Side-chain swaps in a nanobody designed against an acyl carrier protein

The target is an acyl carrier protein from Streptomyces: MNMEPSLTERRLIDEVIAPLLGFAPTELDRDLTELGVDSLKILHILDEAETLFAVEFAPADLRTNLSVAGICAVIDRS

The starting binder is this nanobody, numbered sequentially along its chain: EVQLVESGGGLVQPGGSLRLSCAASGFTFDVAALAWYRQAPGKGRELVAGISNSGRTIYADSVKGRFTISRDNAKNTLYLQMNSLRPEDTAVYYCAALEYDYARNESTLHWGQGTLVTVSS

Folding the sequences together gives this model.
């Protein structure tokens, strides 16, 4: 399914993920580890997202789905 | 020159404890995400524990509750406290650091040489 990214997703991709990875992921609902993103890069993404959006991620927020969409869902309900 | 130097490995009986250290130099430690990985004979390298520059931690399920990752930014040192060790924890343990260059939007993953942990009766 080809879905247009939300504003939050676009910001996270453009300002954090793409600079780190060198490309913009297109499968926004797939866990980043399933896309081959190293765990250290995922930790970096989470820290940068907290700064960018002025939020704090609790461990429980991120236990089940570390996809772009999943991270942004947590950001949007903060 | 980036250097990551692990120490603290050795031979220990099941149920025992070890503390690994990783002394870092040659990059800005305070802003790096850090991790311990391990590689057992015949297996791929796997994450054991990670810690972000803000102190967020993650653990592999197999070590959760037994291992504790920590960092001391004043000493540029990463630690792994390993308790209740089991034979399946036997591996070479590697320190890793993710350095991100904000000016170039480039990342580099740095590795140490590894320290051997053997858990055996």
């Amino acid at each position: 399914m080809n879905m247009e990214p939300s504003l939050t997703e676009r910001r996270l991709i453009d300002e954090v993920i793409a600079p780190l990875l060198g490309f913009a992921p297109t499968e926004l609902d797939r866990d980043l580890t399933e896309l081959g993103v190293d765990s250290l890069k995922i930790l970096h993404i989470l820290d940068e997202a907290e700064t960018l959006f002025a939020v704090e991620f609790a461990p429980a927020d991120l236990r089940t789905n570390l996809s772009v969409a999943g991270i942004c869902a947590v950001i949007d309900r903060s | 020159e980036v250097q990551l130097v692990e120490s603290g490995g050795g031979l220990v009986q099941p149920g025992g404890s070890l503390r690994l250290s990783c002394a870092a130099s040659g990059f800005t430690f305070d802003v790096a995400a850090l991790a311990w990985y391990r590689q057992a004979p015949g297996k791929g390298r796997e994450l054991v524990a990670g810690i972000s520059n803000s102190g967020r931690t993650i653990y592999a399920d197999s070590v959760k509750g037994r291992f504790t990752i920590s960092r001391d930014n004043a000493k540029n040192t990463l630690y792994l406290q390993m308790n209740s060790l089991r034979p399946e924890d036997t591996a070479v343990y590697y320190c890793a650091a993710l350095e991100y260059d904000y000016a170039r939007n480039e990342s580099t993953l740095h590795w140490g040489q590894g320290t051997l942990v053997t858990v055996s009766s």

All structures and binding effects here are computed, and none is measured.

Problem. In the binder's CDR3 loop, Leu98 rests against the target's Leu40, Lys41 and His44. What would you expect from p.Leu98Arg?

Solution. Expect much weaker binding. No reliable bound arrangement emerges, probably because a long, positive side chain suits neither greasy Leu40 nor positive Lys41. The starting design remains the template, the best so far, on which the next swap is made.

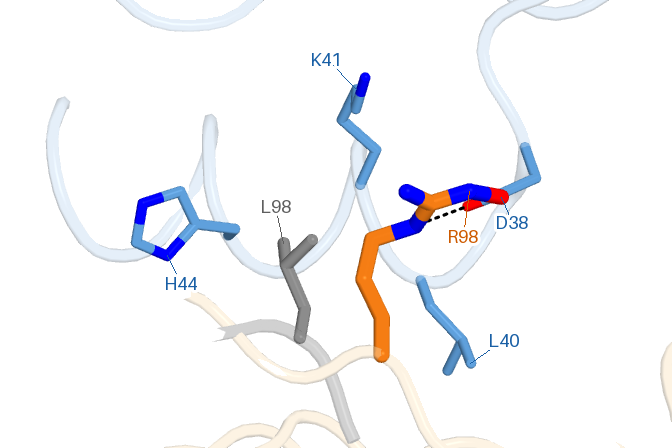
The p.Leu98Arg swap, with the old side chain gray, the new one orange, and target Asp38, Leu40, Lys41 and His44 blue. Only one of the repeated predictions is pictured each time, with dashes for its possible hydrogen bonds; some don't hold up in repeat predictions, and the text doesn't count them.

Problem. Ala33, in the binder's CDR1, only grazes target Leu40 and Leu43. Should p.Ala33Trp be avoided?

Solution. Yes, predicted binding drops sharply, and the template keeps alanine. The binder cannot be placed with any certainty, which suggests there is too little room here for a large ring, even a hydrophobic one.

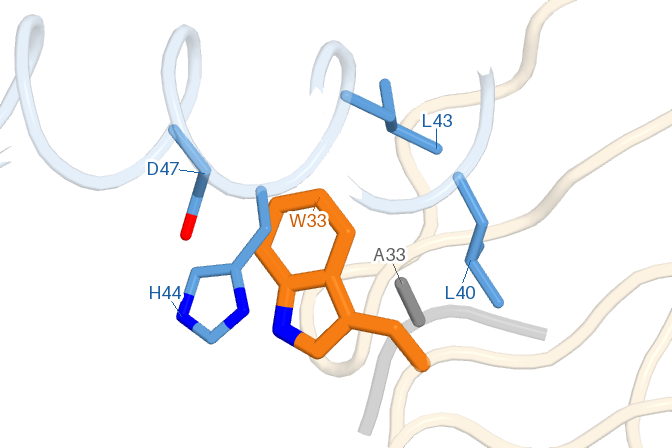
The p.Ala33Trp swap beside target Leu40, Leu43, His44 and Asp47.

Problem. Asn53, in the binder's CDR2, hydrogen-bonds through its backbone to target Asp47. Does p.Asn53Arg make the binder stickier?

Solution. Yes, it is predicted to be stickier, and this becomes the template. Arg53 keeps the backbone bond, lies against Asp47, forms a salt bridge with target Glu48 and hydrogen-bonds to target Thr51. A long, positive side chain seems well matched to this acidic stretch of helix, even though binder Ser54 loses its backbone bond to Asp47 and binder Arg56 leaves target Leu43.

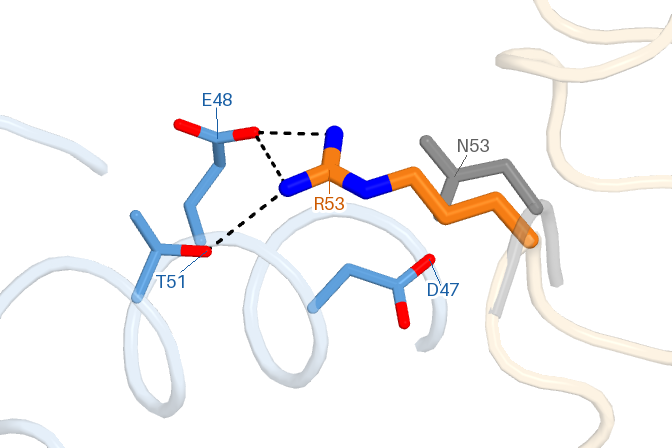
The p.Asn53Arg swap with target Asp47, Glu48 and Thr51.

Problem. Next door in CDR2, Ser52 touches target Leu43 and hydrogen-bonds to Asp47. What is the net effect of p.Ser52Thr?

Solution. A net gain in computed binding, so the swap joins the template. Thr52 sits against both Leu43 and Asp47, although the hydrogen bonds to Asp47 from binder positions 52 and 54 disappear. The binder's Ala33 now meets target Leu43, its Tyr37 meets target Leu40, and its Arg53 bonds to the backbone of Asp47. The added methyl group may give a snugger fit.

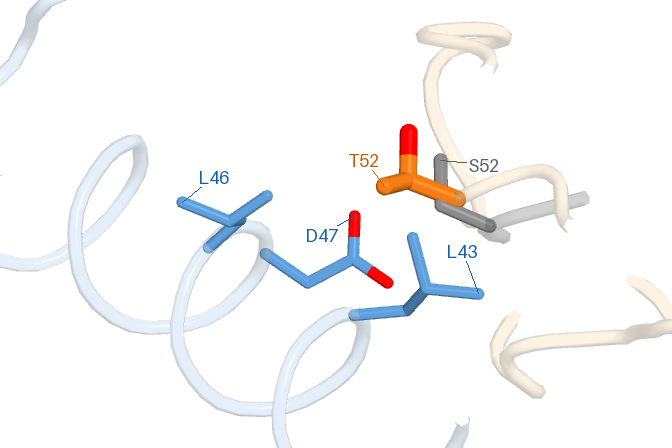
The p.Ser52Thr swap near target Leu43, Leu46 and Asp47.

Problem. The binder's Tyr100, in CDR3, leans on target Leu20 and His44. What would you expect if the template received p.Tyr100Phe?

Solution. Expect far weaker binding, so tyrosine stays. The binder shifts, and Phe100 lies on target Pro19 instead. Binder Ser54 regains a hydrogen bond to target Asp47, but Arg53 loses its bonds there and Ala33 leaves target Leu43. The hydroxyl may help position the ring, though it shows no steady hydrogen bond to the target in the template.

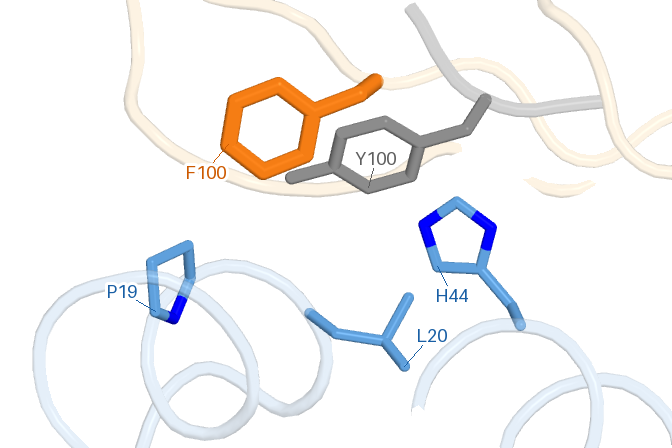
The p.Tyr100Phe swap with target Pro19, Leu20 and His44.

Problem. Binder Arg56, in CDR2, lies along target Glu50 and Glu56, forms salt bridges with both, and hydrogen-bonds to the backbone of target Phe57. Should we steer clear of p.Arg56Ser?

Solution. Yes, modelled binding falls steeply, and arginine is retained. No dependable complex is found. Short, neutral serine presumably can neither pair with those charges nor reach that backbone.

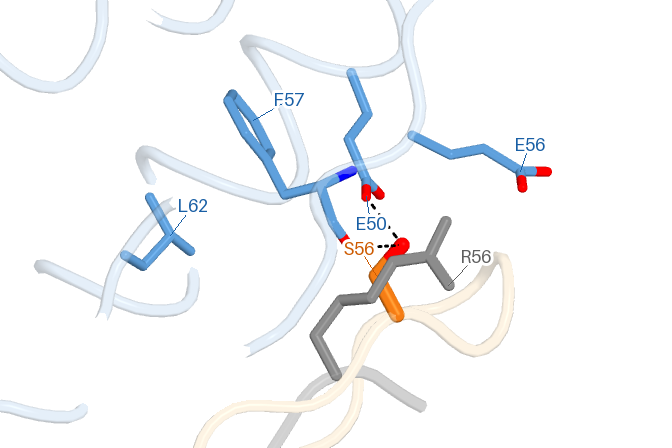
The p.Arg56Ser swap beside target Glu50, Glu56, Phe57 and Leu62.

Problem. Gly50, in the binder's CDR2, just brushes target Leu43. Does p.Gly50Ala make for a stickier binder?

Solution. No, the prediction is much less sticky, and the template stands. Alanine only skims target Leu40 and Leu43, while binder Tyr37 and Ala33 lose their hold on those leucines and Arg53 loses its bond to the target backbone. Added contacts from binder Ser54 and Tyr100 do not compensate. Perhaps even a methyl group disturbs the seating here.

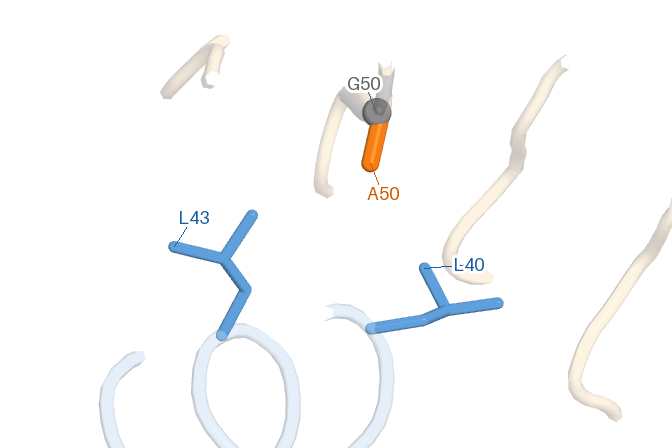
The p.Gly50Ala swap near target Leu40 and Leu43, with the old binder overlaid on the new pose.

Problem. In CDR3, binder Tyr102 both touches target Glu48 and hydrogen-bonds to it. What is the net effect of p.Tyr102Phe?

Solution. A large net loss in predicted binding, so the swap is dropped. Phe102 has no lasting contact with the target, and the binder shifts, gaining some contacts while its Ala33 and Tyr37 leave target Leu43 and Leu40. The hydroxyl probably tethers this part of the loop to the glutamate.

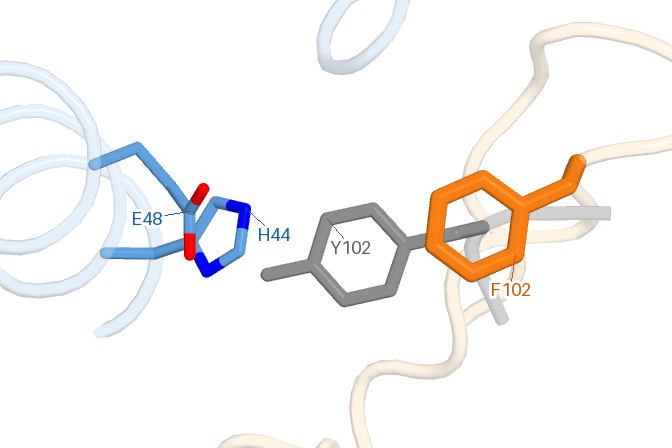
The p.Tyr102Phe swap with target His44 and Glu48.

Problem. This round returns to binder Thr52, nestled against target Leu43 and Asp47. What would you expect from p.Thr52Tyr?

Solution. Expect binding to weaken greatly; the template keeps threonine. No convincing placement appears. A site that welcomes an extra methyl group is likely too tight for an aromatic ring.

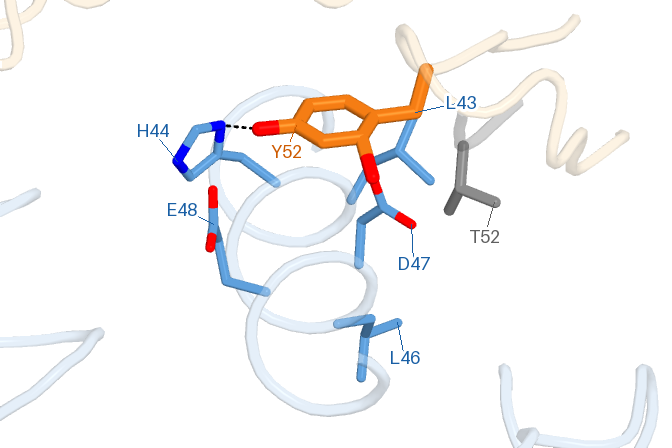
The p.Thr52Tyr swap among target Leu43, His44, Leu46, Asp47 and Glu48.

Problem. The binder's Ile58, in CDR2, rests on target Leu43. Should p.Ile58Leu be avoided?

Solution. Not necessarily; it is predicted to be about neutral, and the template stays as it is. Leu58 holds on to Leu43 and also reaches target Leu66. Either hydrophobic shape appears to serve, and the added contact brings no clear benefit.

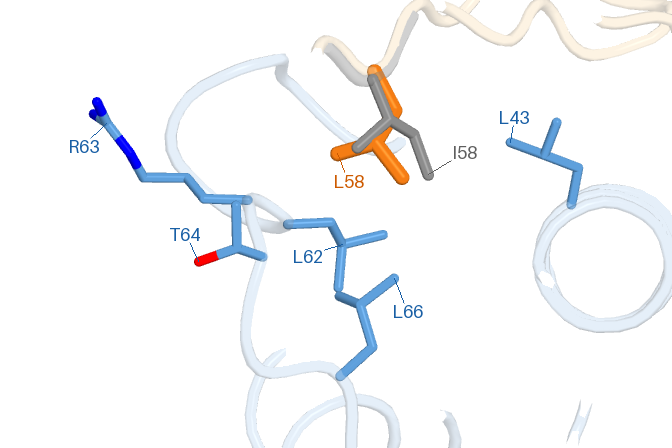
The p.Ile58Leu swap near target Leu43, Leu62 and Leu66.

Problem. Consider binder Thr52 again, with its contacts to target Leu43 and Asp47. Does p.Thr52Arg make the binder stickier?

Solution. No, it is computed to be far less sticky, and threonine remains. Yet Arg52 touches target Leu43, Leu46 and Asp47 and forms salt bridges with Asp47 and Glu50, while binder Ser54 loses its bond to Glu50. These contacts alone do not explain the drop. As with tyrosine, the cost may lie in accommodating a large side chain.

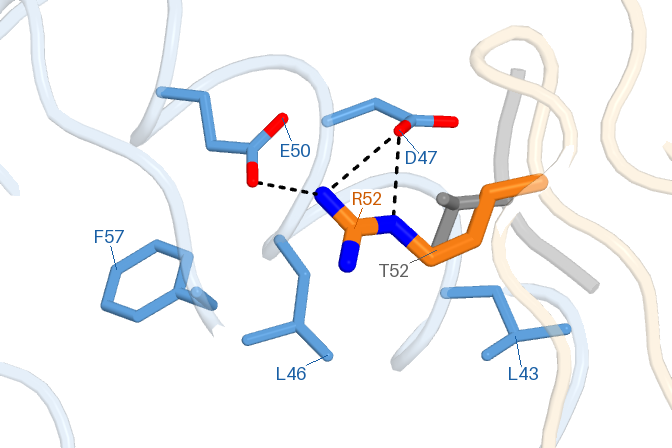
The p.Thr52Arg swap with target Leu43, Leu46, Asp47 and Glu50.

Problem. In the template's CDR2, Ser54 hydrogen-bonds to target Glu50. What is the net effect of p.Ser54His?

Solution. A net loss in modelled binding, so serine stays. His54 gives up Glu50 to touch and hydrogen-bond with target Asp47, to which binder Arg53 loses its backbone bond. Packing around the target's leucines also rearranges. The larger ring may unsettle its neighbours in the loop.

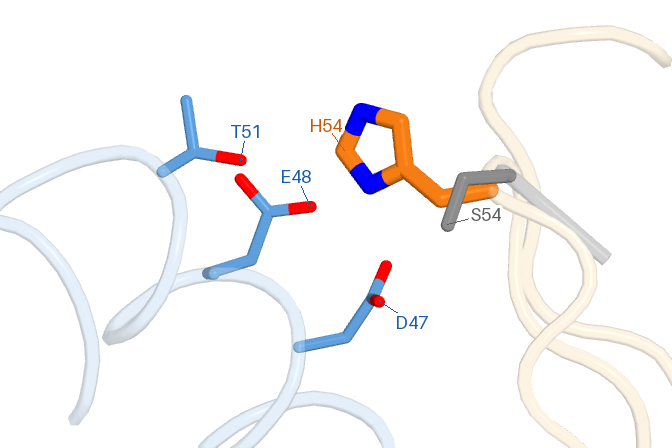
The p.Ser54His swap beside target Asp47, Glu48 and Thr51, with the old binder overlaid on the new pose.

Problem. Back in CDR3, binder Leu98 still lies against target Leu40, Lys41 and His44. What would you expect with p.Leu98Ile?

Solution. Expect a steep fall in binding, leaving the template unchanged. The binder finds no trustworthy position. Since isoleucine and arginine both fare badly, shape probably matters as well as hydrophobicity: isoleucine branches closer to the backbone than leucine does.

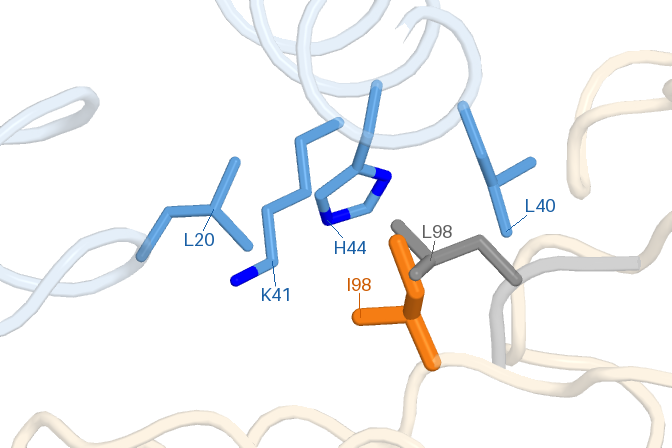
The p.Leu98Ile swap among target Leu20, Leu40, Lys41 and His44.

Problem. Leu34, in the binder's CDR1, makes only glancing contact with target Leu40 and Leu43. Is p.Leu34Ile a swap to avoid?

Solution. Yes, predicted binding drops a long way, and leucine is kept. Ile34 makes the same faint contacts, and binder Arg56 stops resting on target Glu56, which hardly explains so large a loss. This position usually faces a nanobody's core, so the swap might disturb support for the loops.

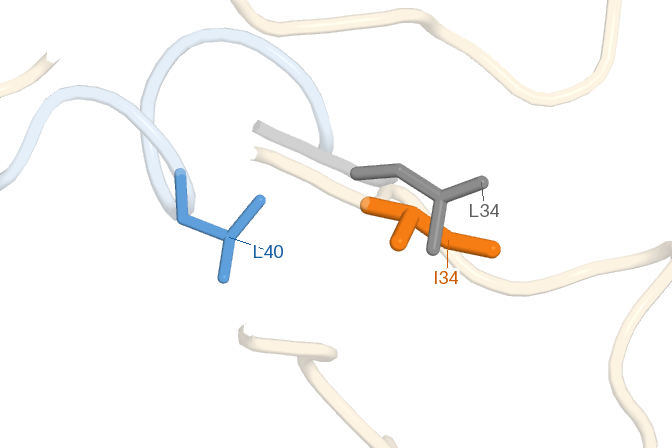
The p.Leu34Ile swap near target Leu40.

Problem. Binder Arg53 engages the target's Asp47 through packing and hydrogen bonds, its Glu48 through a salt bridge and its Thr51 through a hydrogen bond. Does p.Arg53Asn make the template stickier?

Solution. No, it is predicted to be much less sticky, so arginine stays. Asn53 scarcely reaches Asp47, binder Ser54 switches from target Glu50 to Asp47, and binder Tyr37 leaves target Leu40. This supports the inference that arginine's reach and charge matter, now with Thr52 alongside.

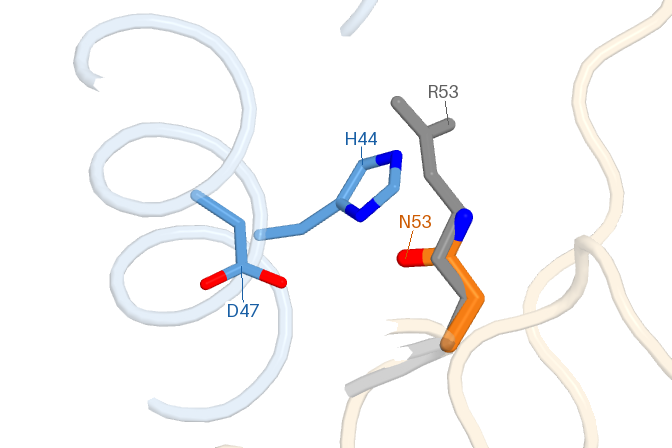
The p.Arg53Asn swap near target His44 and Asp47, with the old binder overlaid on the new pose.

Problem. The template's Ala33, in CDR1, now sits directly on target Leu43. What is the net effect of p.Ala33Lys?

Solution. A heavy net loss in computed binding, and the swap is not carried forward. No well-defined complex results. Lysine, like tryptophan, is probably too big here, and it would also bring a charge up against a leucine.

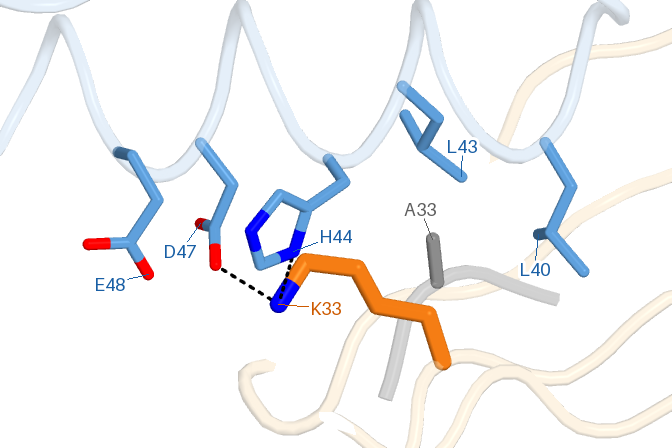
The p.Ala33Lys swap among target Leu40, Leu43, His44, Asp47 and Glu48.

The best design from these rounds is p.Ser52Thr+p.Asn53Arg. It is predicted to bind far better than the starting nanobody, though its modelled interface is only moderately certain.

Its sequence is: EVQLVESGGGLVQPGGSLRLSCAASGFTFDVAALAWYRQAPGKGRELVAGITRSGRTIYADSVKGRFTISRDNAKNTLYLQMNSLRPEDTAVYYCAALEYDYARNESTLHWGQGTLVTVSS

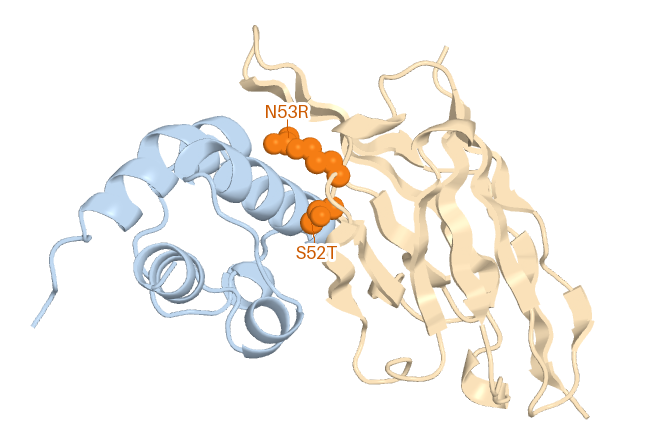
The whole final complex, with the target pale blue, the binder pale orange and the side chains of p.Ser52Thr+p.Asn53Arg as orange spheres.

So what does this target want from a binder? Against its acidic Asp47, Glu48, Glu50 and Glu56, the predictions favor long, positive arginines at binder positions 53 and 56, with compact threonine at 52 and serine at 54. Around its Leu40 and Leu43, they favor closely fitted hydrophobic side chains on the binder: leucine at 98, alanine at 33, and either isoleucine or leucine at 58. They also favor tyrosines, hydroxyls included, at 100, facing target Leu20 and His44, and at 102, facing target Glu48.

The predictions argue against large side chains at binder positions 33 and 52, even when new salt bridges form, and against replacing either arginine with a short, neutral residue. They also counsel caution with modest-looking swaps: keep glycine rather than alanine at 50, and leucine rather than isoleucine at 34 and 98.